User: Here is the phage ABA sandwich domain-containing protein I want to bind: MKDPELDILIKELETTRDMSIASFDGVLHALAYLLAQTTLPSAENLSKTDAAMLIADEAYPNWSIHIRGRTNDRDGHWHCTLRENDSRDSDAAIGIGRSPVLAQAVLAALMRLAMAQKA
And here is the 83-residue minibinder I'm starting from: SRERRRRLKAEWKAQMEELLRVQRAARRRGLSAASKEKLKRSILEQLRILEKIQEEILKEAEEEEDEEEEEEEEDVELEFVWQ

The predicted pose of the binder on its target:
């Protein structure tokens, strides 16, 4: 899928330290569209991190969530990779996200994976 | 603030090591649904703690001018496997 709106959301996830509730809802709506799902959790009832992890678990139950954090400010702060269990890294679809905020890294990885699978 | 940043990095590393220990325990046995849910919540809570510590480290780094701490804990990777 080639939606410039989706790319803008991913860029915001990966660069903004304090994503607004409106932007977060926009990401959730984009994910609902990409995943063909009716309802996803909202930040209103869960922290953004809890919501992101639950979405990944529900949408990709046979996938592993790889999270790396770093303690310096030279590299991306959080790096999330979504990989299918028992697949090799070189040729498999992989969700990748990098963000100063953990939840946002997970959401960026989710969006990238969902977009790749729809293509 | 250099001393505080060093303490925060050590705390981050200790919390990461604890999270890895919990993750390993969660993978050793077939667990009931209730036990999996309890461990899932514990893992999510520990991720939130790590995120807060990282935020504090970034706040301390905004003062910058410290170049001495660069190589202590750069390559810690946490793998969370949900099934």
């Amino acid at each position: 899928m080639k939606d410039p709106e989706l790319d803008i959301l991913i860029k915001e996830l990966e660069t903004t330290r304090d994503m607004s509730i409106a932007s977060f809802d926009g990401v959730l709506h984009a994910l609902a569209y990409l995943l063909a799902q009716t309802t996803l959790p909202s930040a209103e009832n869960l922290s953004k991190t809890d919501a992101a992890m639950l979405i990944a678990d529900e949408a990709y139950p046979n996938w592993s969530i790889h999270i790396r954090g770093r303690t310096n400010d030279r590299d991306g702060h959080w790096h999330c990779t979504l990989r299918e269990n028992d697949s090799r890294d070189s040729d498999a679809a992989i969700g990748i996200g990098r963000s100063p905020v953990l939840a946002q890294a997970v959401l960026a990885a989710l969006m990238r994976l969902a977009m790749a699978q729809k293509a | 603030s250099r001393e505080r940043r060093r303490r925060l990095k050590a705390e981050w590393k200790a919390q990461m090591e604890e999270l890895l220990r919990v993750q390993r325990a969660a993978r050793r046995r077939g667990l009931s649904a209730a036990s999996k849910e309890k461990l899932k919540r514990s893992i999510l809570e520990q991720l939130r703690i790590l995120e807060k510590i990282q935020e504090e480290i970034l706040k301390e780094a905004e003062e910058e001018e410290d170049e001495e701490e660069e190589e202590e804990e750069e390559d810690v990777e946490l793998e969370f496997v949900w099934q």
Where does the binder sit?

Reply: On a mixed patch of the target. One part is greasy: M53 and L54 on a helix, L102 on another, and I65 and I67 on a strand. Around it lie polar and charged residues: D50 and D57, strand residues R68 and R70, and loop residues R17, N72, D73 and R74. The target's W78 sits among them. The binder covers this with two helices and a C-terminal strand. Everything said here about structure or binding is inferred by computation; none of it has been observed in an experiment.

User: Trial 1 is L44R/I57H. Is complex formation with the target favoured or disfavoured?

Reply: Disfavoured, by prediction, so the start remains the best design so far. Both residues are on the binder's helix 2. L44 packs on the target's M53 and I57 on its T71, but neither replacement is placed with confidence. A likely reason is that R44 puts a charge where a greasy side chain met M53. The trial can't separate the two mutations.

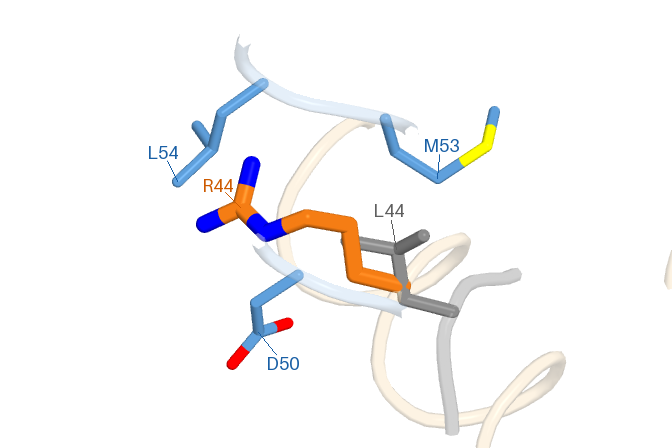
L44R in close-up, with the old side chain gray, the new one orange and the target's D50, M53 and L54 blue. Dashes in these pictures mark polar contacts in a single prediction; the text follows the consensus of the predictions, so the two can differ.

User: Trial 2, on the same design: L47F/E77M. Predict the consequence for target engagement.

Reply: Probably no real change, so neither mutation is kept. On helix 2, L47 packs on the target's L102; F47 does too and adds I67. On the strand, E77 packs on R68, and M77 reaches both R68 and R70. Against that, I57 loses its contact with T71. Phenylalanine is still greasy, which probably lets it stand in for leucine here.

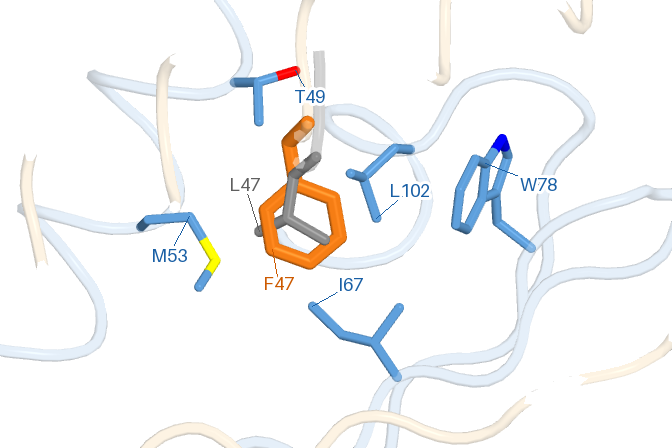
L47F in close-up, with the target's T49, M53, I67, W78 and L102.

User: For trial 3, I'm worried R27Q/Q54H might wreck binding. Should I be?

Reply: No, it is predicted to improve it, and both mutations carry forward. Position 27, on helix 1, has no steady target contact before or after. On helix 2, Q54 hydrogen-bonds to the backbone of the target's R70 and packs on W78. H54 gives up the R70 bond but hydrogen-bonds to W78 while still packing on it. An aromatic, polar side chain plausibly suits a tryptophan neighbour. Elsewhere, W12 now packs on W78, and E62 forms a salt bridge with R17.

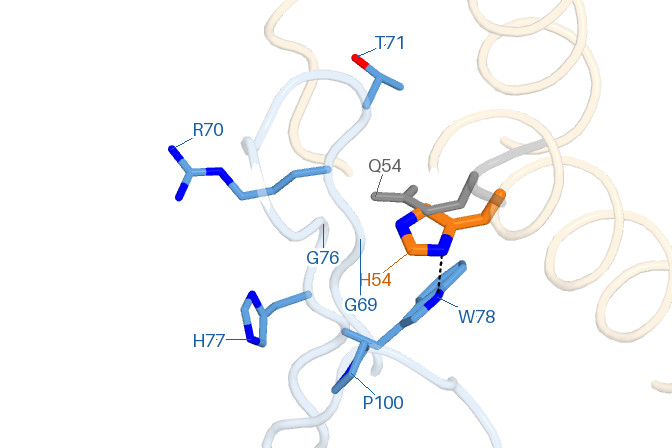
Q54H in close-up, with the target's G69, R70, T71, G76, H77, W78 and P100.

User: Trial 4 adds E77P/F80L to that. Does it sacrifice binding strength?

Reply: No, predicted strength is about the same, and the best design so far stands. Both positions are on the binder's strand. E77 has a salt bridge with the target's R68 and packs on R68 and R70; uncharged P77 only packs on R68. L80 keeps what F80 had, a backbone pairing with I67 and packing on it. E51 and V76 also lose hydrogen bonds, so the contacts alone would suggest a worse result than the one predicted.

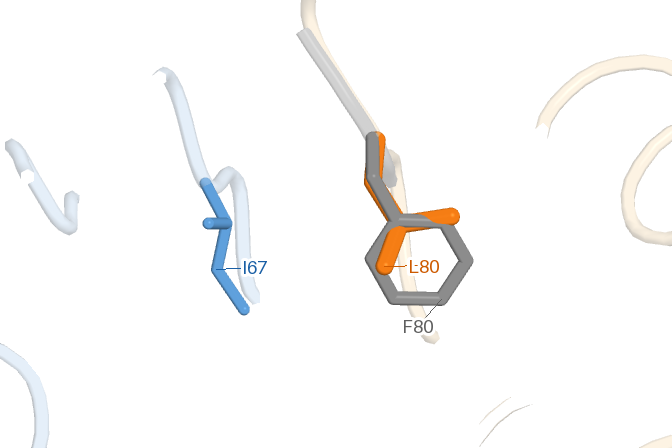
F80L in close-up, with the target's I67.

User: Trial 5 is E51N/A61R. Is that something I'd regret ordering, binding-wise?

Reply: No, binding is predicted to improve by a large margin, and both mutations are kept. Both are on helix 2. E51 hydrogen-bonds to the target's T49 and to the backbone of L102 and A103; N51 keeps only the L102 bond and its packing there. A61 has no steady contact, whereas R61 hydrogen-bonds to the backbone of D73 and R74 and packs on R74. The longer, polar side chain probably reaches a loop that alanine can't, but the gain belongs to the pair.

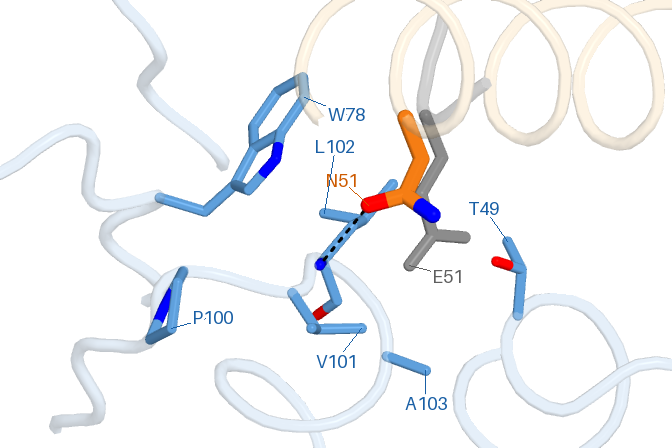
E51N in close-up, with the target's T49, W78, P100, V101, L102 and A103.

User: Trial 6: V76T/E77K. Is complex formation favoured or disfavoured?

Reply: Neither; the prediction is about level, and the mutations are dropped. V76, in the loop before the strand, only grazes the target's G69, R70 and T71, while T76 gains backbone hydrogen bonds to T71. E77 has salt bridges with R68 and R70. K77 has the same charge as those arginines, so the bridges go and only packing on R70 remains. The gain at 76 may offset the loss at 77.

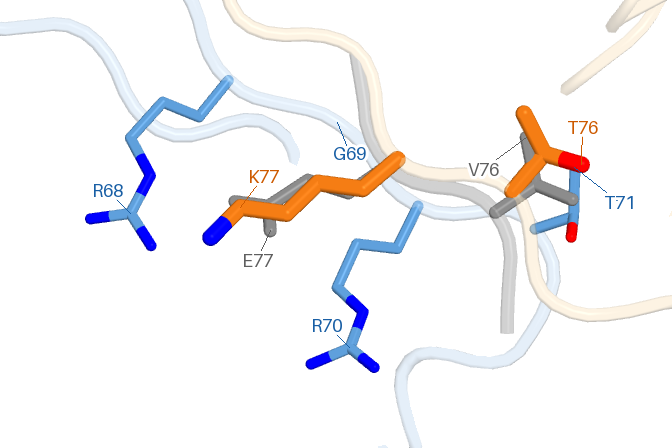
V76T and E77K in close-up, with the target's R68, G69, R70 and T71.

User: Trial 7 is L44K/L78F. Predict the consequence for target engagement.

Reply: Probably much weaker engagement, so the best design so far is unchanged. L44 packs on the target's D50 and M53, and K44 hardly meets either. On the strand, F78 keeps L78's backbone pairing with G69 and its packing on W78. That points to position 44, where a charged side chain probably pairs poorly with M53, though the mutations weren't tested apart.

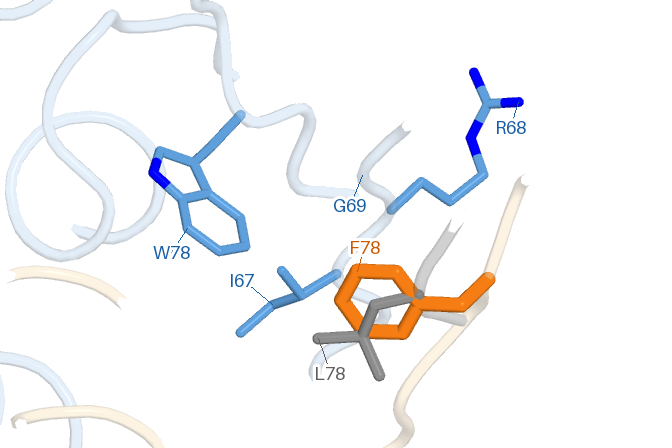
L78F in close-up, with the target's I67, R68, G69 and W78.

User: Trial 8 is L58H on its own. I'm worried it might wreck binding. Should I be?

Reply: No, it is predicted to enhance it, and L58H joins the best design so far. L58, on helix 2, packs on the target's R17 and G76. H58 hydrogen-bonds to the backbone of R70 and packs on D73 and G76. A polar ring probably suits this polar loop region better than leucine does. Some packing is lost elsewhere, including L47 on M53, but N51 gains a hydrogen bond to W78.

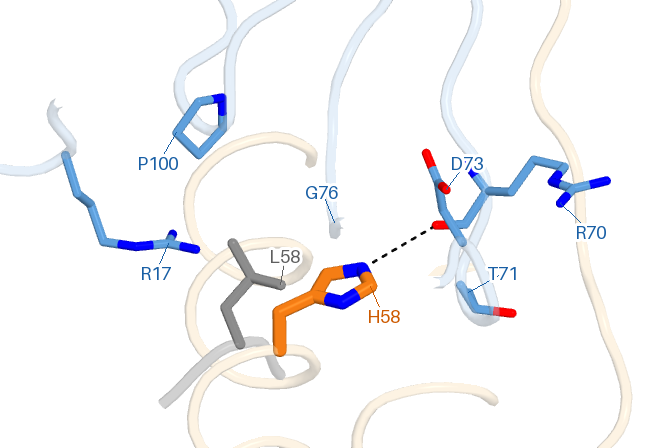
L58H in close-up, with the target's R17, R70, T71, D73, G76 and P100.

User: Does E74Y, trial 9, sacrifice binding strength?

Reply: No, strength is predicted to hold about level, and E74 stays. It lies in the loop leading to the binder's strand and only brushes the target's T71 and N72. Y74 gains a hydrogen bond to N72, but through its backbone. The new ring itself makes no listed contact, which may be why so little changes.

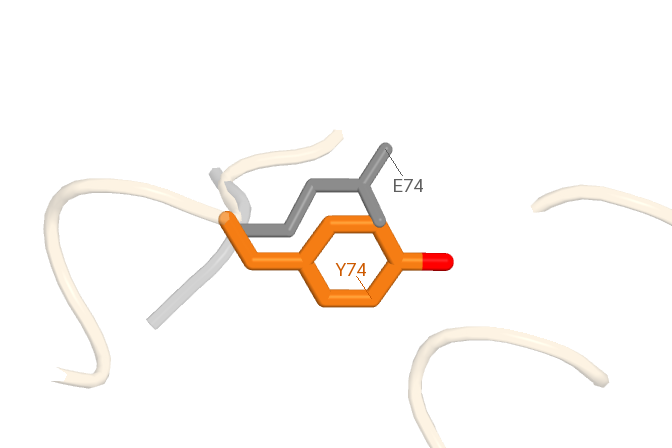
E74Y in close-up; no target residue is near enough to be drawn.

User: Trial 10: H58Q/F80L. Something I'd regret ordering, binding-wise?

Reply: Probably; binding is predicted to get much worse, so H58 and F80 stay. H58 hydrogen-bonds to the backbone of the target's R70 and packs on D73 and G76; Q58 keeps only G76. L80 keeps the backbone pairing with I67 and packs on it. Glutamine is polar but has no ring, which may be what costs it here. F80L made little difference alongside E77P, so suspicion falls on H58Q, without proof.

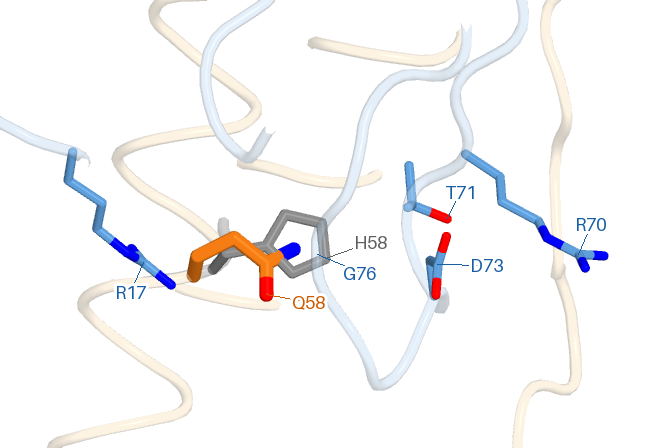
H58Q in close-up, with the target's R17, R70, T71, D73 and G76.

User: Trial 11 is E55L/W82N. Is complex formation favoured or disfavoured?

Reply: Disfavoured, by prediction, and neither mutation is kept. On helix 2, E55 barely meets the target's R17, while L55 packs on it. At the strand's end, W82 packs on M53 and I65, pairs with I65 through the backbone and hydrogen-bonds to D57. N82 keeps all but the D57 bond. Losing that bond and a large aromatic surface could explain the drop, but the pair isn't separated.

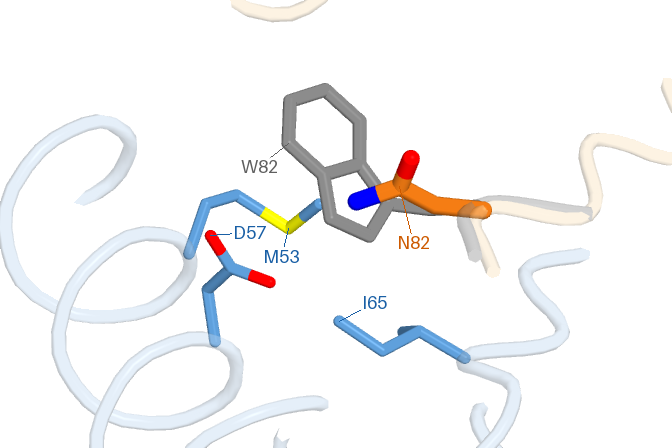
W82N in close-up, with the target's M53, D57 and I65.

User: Trial 12 is L44A alone. Predict the consequence for target engagement.

Reply: Probably weaker engagement, so L44 stays. Here it packs on the target's D50, M53 and L54, and A44 touches only D50. Alanine is greasy too, but probably too small to fill the space. With no second mutation, this result belongs to position 44.

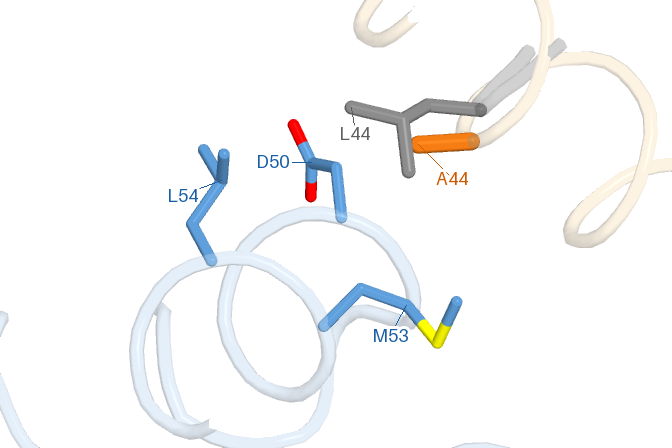
L44A in close-up, with the target's D50, M53 and L54.

User: Trial 13 is L47V/E73D. I'm worried it might wreck binding. Should I be?

Reply: Yes, binding is predicted to worsen greatly, and the best design so far stands. L47 packs on the target's L102, and loop residue E73 only grazes N72. Neither V47 nor D73 is placed with confidence. Valine's shorter side chain may fail to reach L102, but the mutations came together.

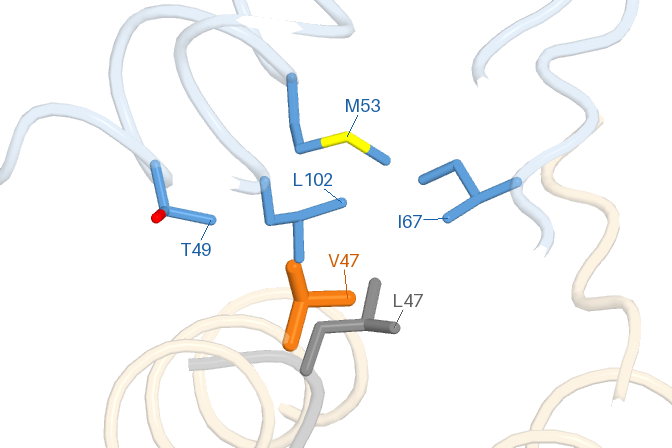
L47V in close-up, with the target's T49, M53, I67 and L102.

User: Does W12F/E79D, trial 14, sacrifice binding strength?

Reply: No, predicted strength is roughly preserved, though with no gain to carry forward. On helix 1, W12 packs on the target's G69 and T71; F12 packs on T71 and W78. On the strand, E79 packs on R68, while D79 also packs on H66 and hydrogen-bonds to it. H58 loses its bond to R70. Both swaps keep the character of the side chain, aromatic at 12 and acidic at 79, which probably limits the change.

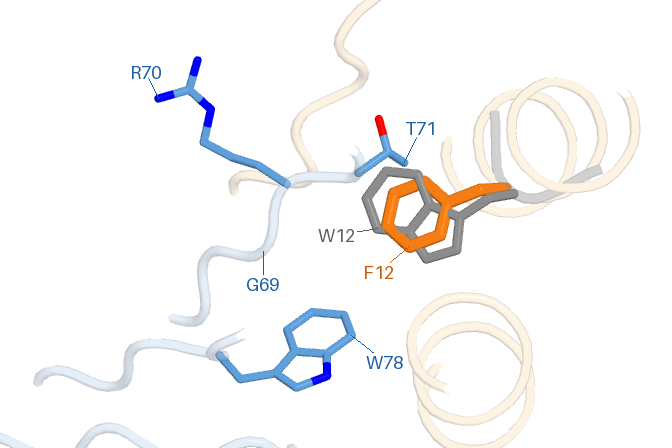
W12F in close-up, with the target's G69, R70, T71 and W78.

User: Trial 15: L47I/V81T. Would I regret ordering it, binding-wise?

Reply: Probably; binding is predicted to get much worse, and neither mutation is kept. L47 packs on the target's L102 and strand residue V81 on H66. Both replacements lose steady contact, and the whole binder shifts on the target. Isoleucine is as greasy as leucine, so shape may matter at 47, but with the shift and V81T in play that's tentative.

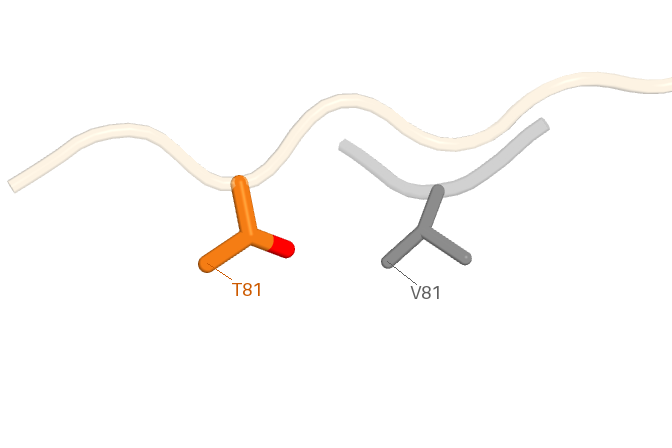
V81T in close-up, with the old binder laid onto the new pose; no target residue is near enough to be drawn.

User: Trial 16 is E73P/F80Y. Favoured or disfavoured?

Reply: Disfavoured, by prediction, so the best design so far is unchanged. P73 gains a backbone hydrogen bond to the target's N72, which E73 barely meets. Y80 keeps F80's backbone pairing with I67. The contacts don't explain the drop.

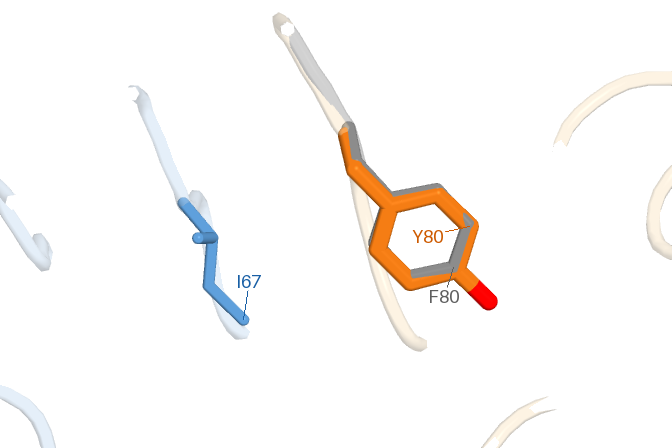
F80Y in close-up, with the target's I67.

User: So which design is best overall?

Reply: The one from trial 8, carrying R27Q, E51N, Q54H, L58H and A61R. It is predicted to bind far better than the start: SRERRRRLKAEWKAQMEELLRVQRAAQRRGLSAASKEKLKRSILEQLRILNKIHEEIHKEREEEEDEEEEEEEEDVELEFVWQ

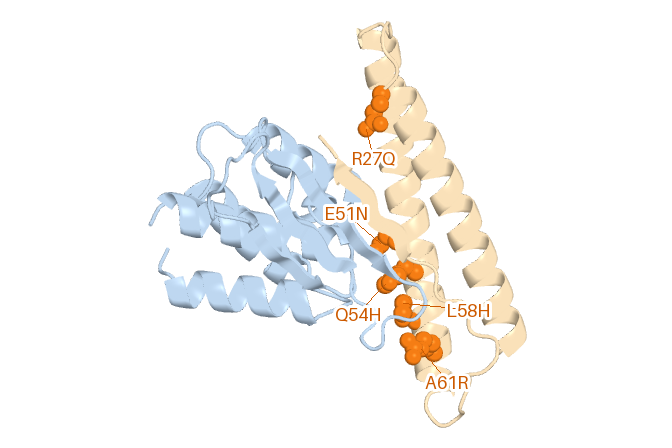
The whole complex, target pale blue and binder pale orange, with the side chains that differ from the start as orange spheres.

User: What does this target want from a binder?

Reply: The predictions favor a greasy helix face, a polar helix end and a strand that pairs with the target's own.

Keep leucine at 44, against M53 and L54: alanine alone is predicted to weaken binding, and both trials with a positive charge there also did worse. At 47, against L102, leucine or phenylalanine looks acceptable; valine and isoleucine appeared only in much weaker pairs, so avoid them provisionally.

Further along helix 2, use side chains that can hydrogen-bond around R70 to W78. Histidine at 58 has the clearest support, and glutamine there is suspect. H54, N51 and R61 also fit, though each arrived with a partner mutation.

On the strand, keep the backbone pairing through 78, 80 and 82, and keep W82 near M53, I65 and D57. Position 77 seems tolerant: methionine, proline and lysine all came out about level, each in a pair. An aromatic at 12 seems enough. Above all, avoid putting charge or too small a side chain against the greasy patch.